Engineer: The surface this nanobody covers is on a bacterial four helix bundle protein, and takes in the N-terminal tail, the helix that follows it and a helical stretch near the C-terminus.

The target sequence is: MEKIQRFEQLIAWQKAHAFVLEIYRITRDFPREEMYGMTNQLRRAAVSAPANIAEGFKRRSPQEKARFYNIAQASLEEARYYLILAGDLEFVVVPQALTNLADEVARLLSGLVTSVNDSQ

The starting nanobody is: QVQLQESGGGLVQAGGSLRLSCAASGRTSSIKSMAWFRQTPGKEREFVAAINLDDGFTLYADSVKGRLTISRGNAKNTVSLQMNVLKPDDTAVYYCAADDGPFFVLFDYWGQGTQVTVSS

Folding the sequences together gives this model.
């Protein structure tokens, strides 16, 4: 079996990507006046998580890897906030499966950061 | 230094069940998580399920959620994959993998694989 050579092989990326897909699905039905407001902001925060995982994967130094993975962590938290707001504003009933997926991504990102720091 | 031995594969009719098992032997003290992957010819290996051996946290691919269950076995460093309501699409070689980290990041140890064939 070969070592991980591409970011798509990272389980953290796979789950973050699935999170993005679900965010696009549920925001499809948000109020049209939010297209350039909360819909745009939530989608952008969600996409940033797997994007920063992919970028961190290609960085050579552990410090740079950790920096990008930490940005991914922050982006996920921003998206979690927008989900809370969307639920409180009644734009959507946030599915429990989506909340669980966000929690899985958060745990996997913490592990990714820890693994990079431990390799020092 | 770590050997993984899969068992339980075979031929089953669609709708049926199988239970795969994997035992780790050798220098197993560093193993913190175990997983199942699967691969069909011509395709990349696909994540199926993983479990943290210390706290029992489980993670599943979306394609198998609700039908496949990973659990810790009775013996140390043993896991099983209960496979229910099997579909022809589940036909693959199933690989056991082990990771010395708890966060499903790198799987450095792999078994030889066991064939599961689901007939229609």
């Amino acid at each position: 079996m070969e070592k991980i050579q591409r970011f798509e092989q990272l389980i953290a990326w796979q789950k973050a990507h699935a999170f993005v897909l679900e965010i696009y699905r549920i925001t499809r039905d948000f109020p049209r006046e939010e297209m350039y407001g909360m819909t745009n902001q939530l989608r952008r925060a969600a996409v940033s998580a797997p994007a920063n995982i992919a970028e961190g994967f290609k960085r050579r130094s552990p410090q740079e890897k950790a920096r990008f993975y930490n940005i991914a962590q922050a982006s996920l938290e921003e998206a979690r906030y927008y989900l809370i707001l969307a639920g409180d504003l009644e734009f959507v009933v946030v599915p429990q499966a989506l909340t669980n997926l966000a929690d899985e991504v958060a745990r996997l990102l913490s592990g990714l950061v820890t693994s990079v720091n431990d390799s020092q | 230094q770590v050997q993984l031995q899969e068992s339980g594969g075979g031929l089953v009719q669609a709708g049926g069940s199988l239970r795969l098992s994997c035992a780790a032997s050798g220098r197993t003290s560093s193993i913190k998580s175990m997983a199942w992957f699967r691969q069909t010819p011509g395709k990349e290996r696909e994540f199926v399920a993983a479990i943290n051996l210390d706290d029992g946290f489980t993670l599943y691919a979306d394609s198998v959620k609700g039908r496949l269950t990973i659990s810790r076995g009775n013996a140390k460093n043993t896991v099983s994959l209960q496979m229910n309501v099997l579909k022809p699409d589940d036909t693959a070689v199933y690989y056991c993998a082990a990771d010395d980290g708890p966060f499903f990041v790198l799987f450095d140890y792999w078994g030889q694989g066991t064939q599961v064939t689901v007939s229609s």

Numbering runs sequentially along each chain, not by an antibody scheme. How do the two meet?

Analyst: All the structures and outcomes here come from computational prediction, and none has been checked by experiment. In the binder's CDR3, F103, F104 and V105 lie along target L108, G111, L112 and S115. In CDR2, D55 and F57 meet target R107, while L59 sits among target K15, E104 and L108. The framework rests on target M1 and I11 and forms salt bridges with R6 and K15.

Engineer: What does F103Y in CDR3 do?

Analyst: Predicted affinity is far higher, and this variant becomes the working design. The phenylalanine lies against target G111, where the lack of a side chain leaves room for a ring. Tyrosine keeps that contact, extends over target T114 and S115, and hydrogen bonds to D118. Elsewhere, binder L106 gains contact with target I4, and binder F107 loses target I11. The added hydroxyl probably anchors the ring along the helix.

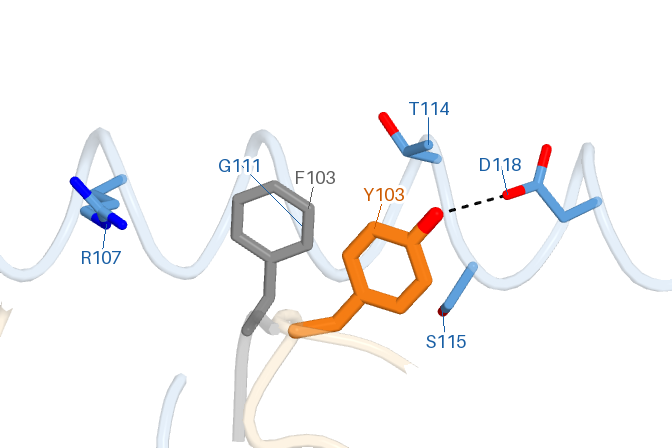
F103Y beside target R107, G111, T114, S115 and D118, with the old side chain in gray, the new one in orange and target residues in blue. The close-ups each come from a single predicted structure, whose polar contacts are dashed; the text follows the consensus of the predictions, so the two can differ.

Engineer: And F104M, at the neighboring position?

Analyst: It ranks about the same, so F104 stays. The ring rests on target L108, whereas methionine only grazes L108 and I11. Binder F107 regains target I11, but the salt bridge from binder D62 to target K15 goes. A flexible hydrophobic side chain seems an adequate substitute here, with no net advantage.

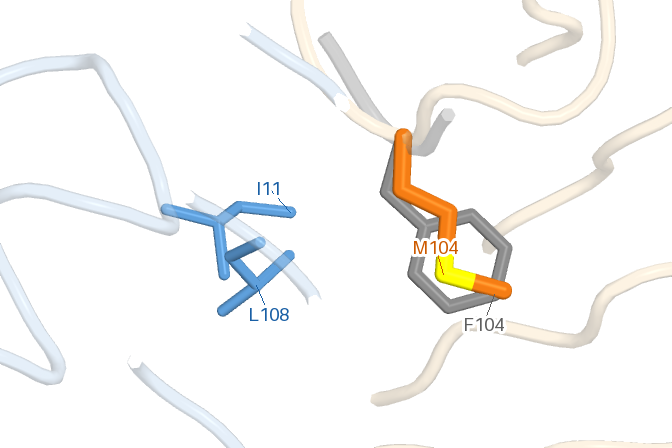
F104M with target I11 and L108.

Engineer: How does L106D, also in CDR3, fare?

Analyst: Predicted binding is greatly improved, and D106 joins Y103 in the working design. Both leucine and aspartate sit against I4 in the target's N-terminal tail, so the contacts do not explain the gain. One possibility is that the position is partly exposed to water, where a small polar side chain is more comfortable than a greasy one.

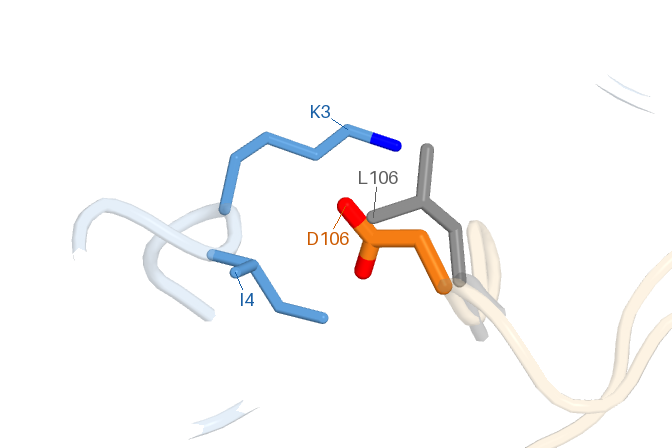
L106D near target K3 and I4.

Engineer: What about S29F in CDR1?

Analyst: Predicted binding is essentially unchanged, and the working design keeps S29. Neither serine nor phenylalanine makes a lasting contact with the target, so the added ring apparently has nothing to settle against.

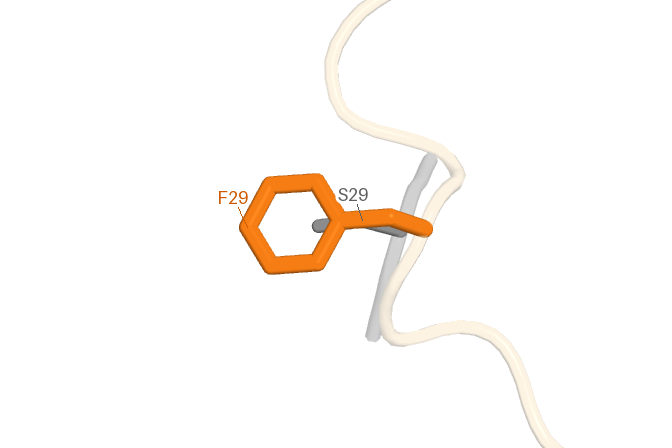
S29F, with no target residue close enough to be drawn.

Engineer: In CDR2, what comes of L59F?

Analyst: The variant ranks about level with the working design, so L59 remains. Leucine touches target K15, E104 and L108, spanning the two helices. Phenylalanine keeps E104 and L108 but exchanges K15 for R107, and binder F57 picks up target E104. The site seems to have room for a ring, with the new packing worth about as much as the old.

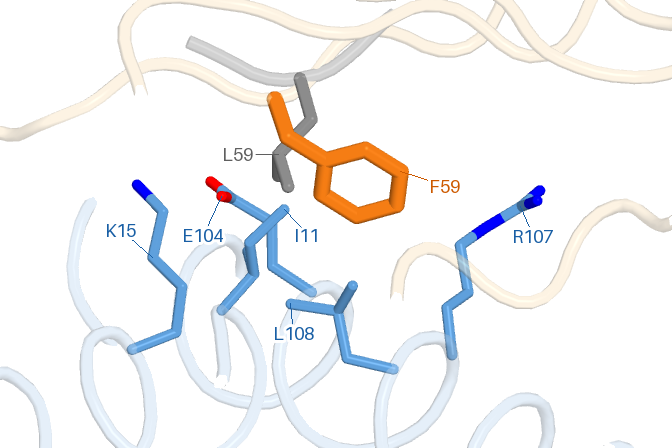
L59F among target I11, K15, E104, R107 and L108.

Engineer: And F57L in the same loop?

Analyst: Predicted affinity is lower, and the change is dropped. The phenylalanine lies against target R107, which leucine hardly reaches, and the salt bridge from binder D55 to that arginine disappears too. An aromatic face is a good partner for arginine, and here it may also hold R107 where D55 can pair with it.

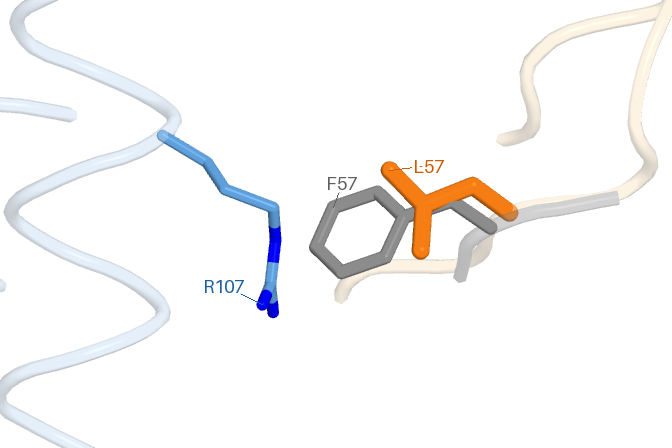
F57L next to target R107.

Engineer: What happens with L59R?

Analyst: It ranks far worse, so leucine stays. The variant has no reliably predicted placement on the target, which leaves no new contacts to compare with leucine's on target K15, E104 and L108. Although E104 offers an opposite charge, I would infer that arginine is poorly suited to a site against hydrophobic L108 and close to the target's positive K15 and R107.

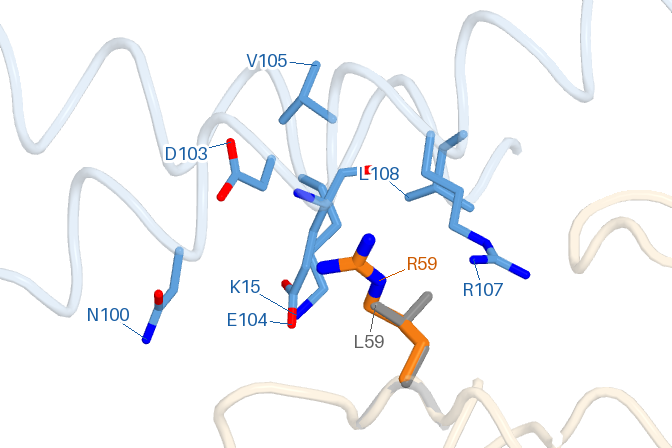
L59R laid onto the earlier design's pose, with target residues including K15, E104, R107 and L108.

Engineer: How about D55W, also in CDR2?

Analyst: Predicted binding is sharply reduced, and D55 is kept. Aspartate forms a salt bridge with target R107, which tryptophan cannot do. The modelled complex becomes too uncertain to say where the new ring goes. The lost charge, the added bulk or both could be responsible.

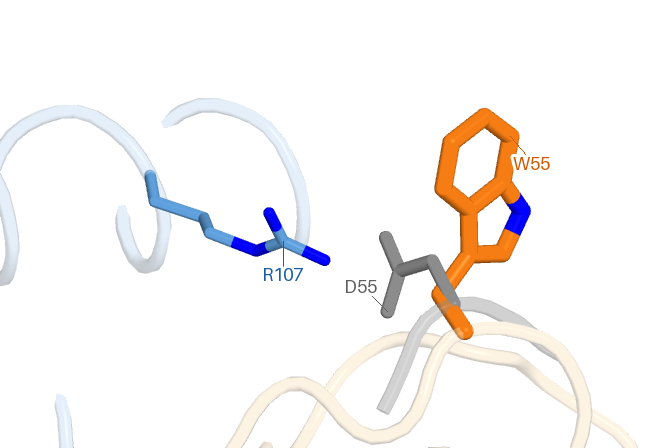
D55W overlaid on the earlier design's pose, beside target R107.

Engineer: Back in CDR3, what does F104L do?

Analyst: Predicted affinity is far lower, so F104 stays. Phenylalanine covers target L108, but with leucine the binder has no dependable position to read contacts from. Since methionine is tolerated, a ring is not strictly required, yet being hydrophobic is evidently not enough. Perhaps the shorter, branched leucine cannot fill the space as a flat ring or a flexible chain can.

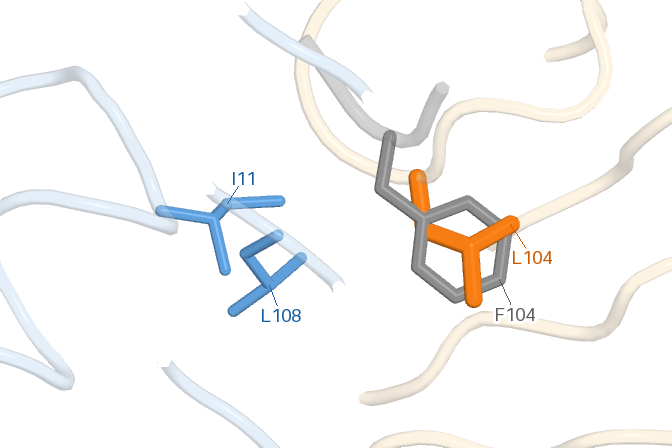
F104L placed on the earlier design's pose, with target I11 and L108.

Engineer: And F104W?

Analyst: That variant ranks worse and is not carried forward. Tryptophan rests on target L108 just as phenylalanine does, so the contacts give no clear reason. Together with methionine and leucine, it suggests a site sensitive to shape, where the larger ring may fit less comfortably.

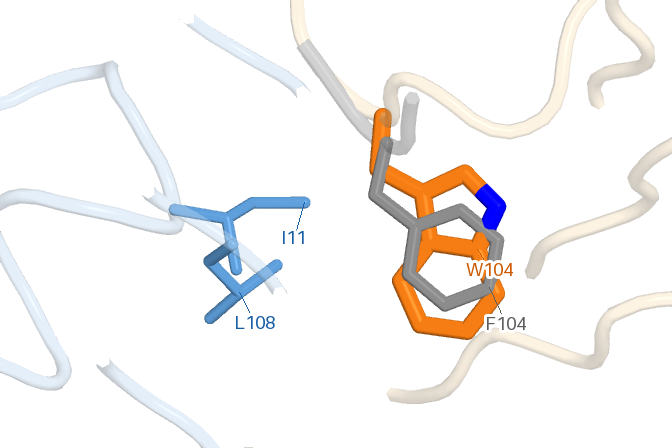
F104W alongside target I11 and L108.

Engineer: What is the result of L59Y in CDR2?

Analyst: Predicted affinity is about the same, and L59 is retained. Like phenylalanine, tyrosine touches target E104, R107 and L108 and gives up K15. Binder F57 gains target E104 and binder D106 gains target K3, while binder Y103 loses target G111. These shifts appear to cancel out.

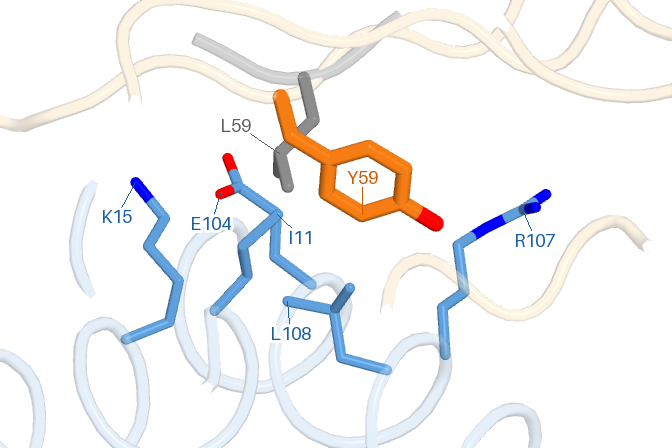
L59Y among target I11, K15, E104, R107 and L108.

Engineer: How does D106N in CDR3 compare?

Analyst: It leaves predicted binding practically unchanged, so D106 stays. Aspartate sits against target I4, and asparagine only brushes it. Asparagine is similar in size but neutral, so the advantage over leucine probably comes from being small and polar, more than from negative charge or close packing on I4.

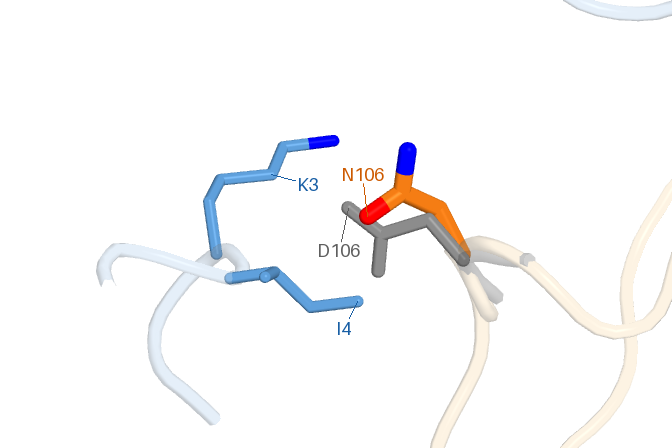
D106N near target K3 and I4.

Engineer: What about Y103V?

Analyst: The variant ranks far worse, and the working design keeps Y103. Valine still touches target G111, but loses tyrosine's contacts with T114 and S115 and its hydrogen bond to D118. Phenylalanine also reaches only G111, and both rank well below tyrosine. That points to the longer reach and polar tip as the valuable features.

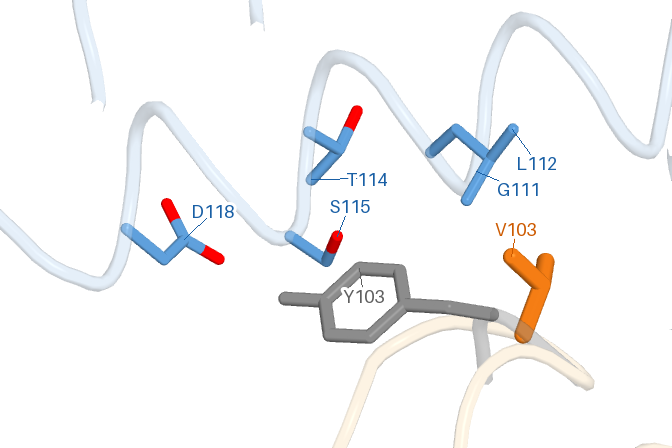
Y103V with target G111, L112, T114, S115 and D118.

Engineer: And D106W?

Analyst: Predicted binding is reduced, so aspartate remains. Tryptophan contacts target I4 as aspartate does, while binder Y95 in the framework loses target M1. The local contact does not explain the decline, but the pattern is consistent: hydrophobic leucine and tryptophan both do less well than aspartate, and polar asparagine matches it.

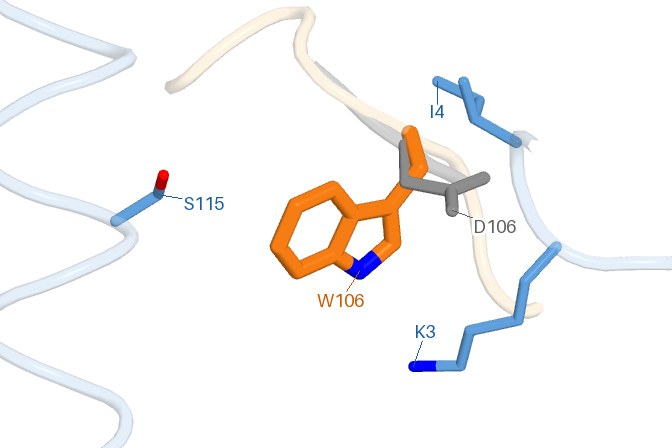
D106W beside target K3, I4 and S115.

Engineer: In CDR2, what does F57D give?

Analyst: It gives lower predicted affinity and is set aside. The ring's packing against target R107 is replaced by a salt bridge, but binder D55 loses its own bridge to that arginine, and binder Y95 loses target M1. The new aspartate seems merely to take over D55's partner, at the cost of the aromatic contact.

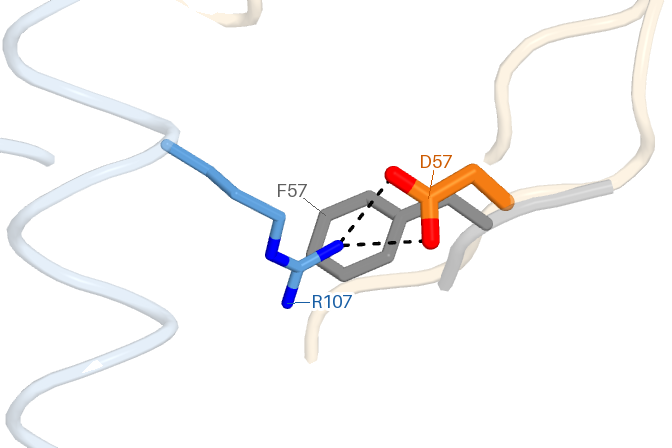
F57D next to target R107.

Engineer: And F57W at the same position?

Analyst: Predicted affinity is higher, and W57 enters the working design. Where phenylalanine touches only target R107, tryptophan spreads across E104, R107 and L108, and the bridge from binder D55 survives. With leucine and aspartate both ranking worse, the likely preference is for a broad aromatic face that covers the arginine and the helix surface beside it.

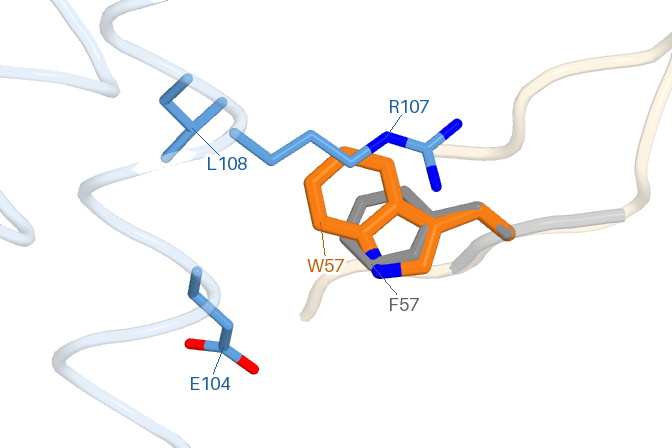
F57W with target E104, R107 and L108.

Engineer: What does Y109V in CDR3 do?

Analyst: The ranking hardly moves, and Y109 stays. Neither tyrosine nor valine holds a consistent contact with the target. Even within a loop that supplies much of the interface, this side chain appears to contribute little.

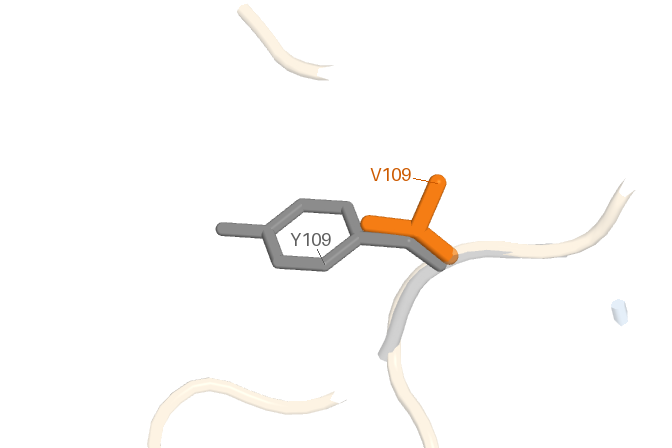
Y109V, with no target residue near enough to appear.

Engineer: Which design is best overall?

Analyst: The one carrying F57W, F103Y and L106D. It ranks far better than the starting nanobody, and its interface is predicted with confidence.

Its sequence is: QVQLQESGGGLVQAGGSLRLSCAASGRTSSIKSMAWFRQTPGKEREFVAAINLDDGWTLYADSVKGRLTISRGNAKNTVSLQMNVLKPDDTAVYYCAADDGPYFVDFDYWGQGTQVTVSS

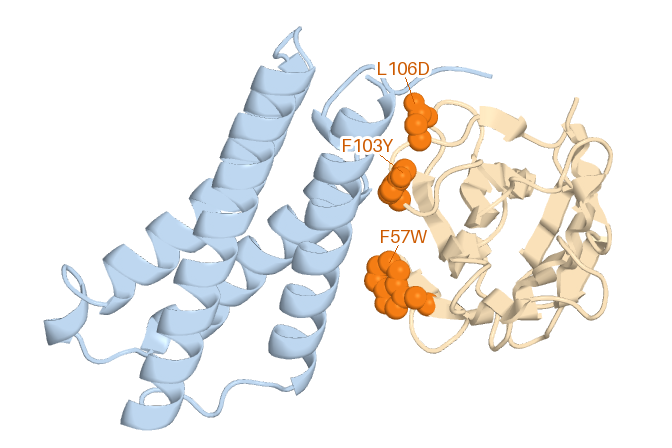
The whole final complex, with the target in pale blue, the binder in pale orange and the side chains that differ from the start as orange spheres.

Engineer: So what does this target want from a binder?

Analyst: The predictions favor aromatic side chains along its C-terminal helix, each matched to its site. Binder position 103 does best with tyrosine, lying over target G111, T114 and S115 and hydrogen bonding to D118. Position 57 does best with tryptophan across target E104, R107 and L108, with binder D55 paired to R107. Position 104, at target L108, takes phenylalanine or methionine, and position 59 accepts leucine, phenylalanine or tyrosine. Beside target I4, binder position 106 favors a small polar residue, either aspartate or asparagine.

Around these, the final model has salt bridges from binder E44, D62, K65 and D108 to target R6, K15, E104 and K3, respectively. Binder F47, V105 and W110 rest on target I11, L112 and M1, and binder Y60 makes a backbone hydrogen bond to target K15. No variant changes these binder positions, so their individual worth is unknown.

The predictions argue against arginine at binder position 59, tryptophan at 55, leucine or aspartate at 57, valine or phenylalanine at 103, and leucine or tryptophan at either 104 or 106. They show no benefit from the changes at 29 and 109, where the side chains stay off the target.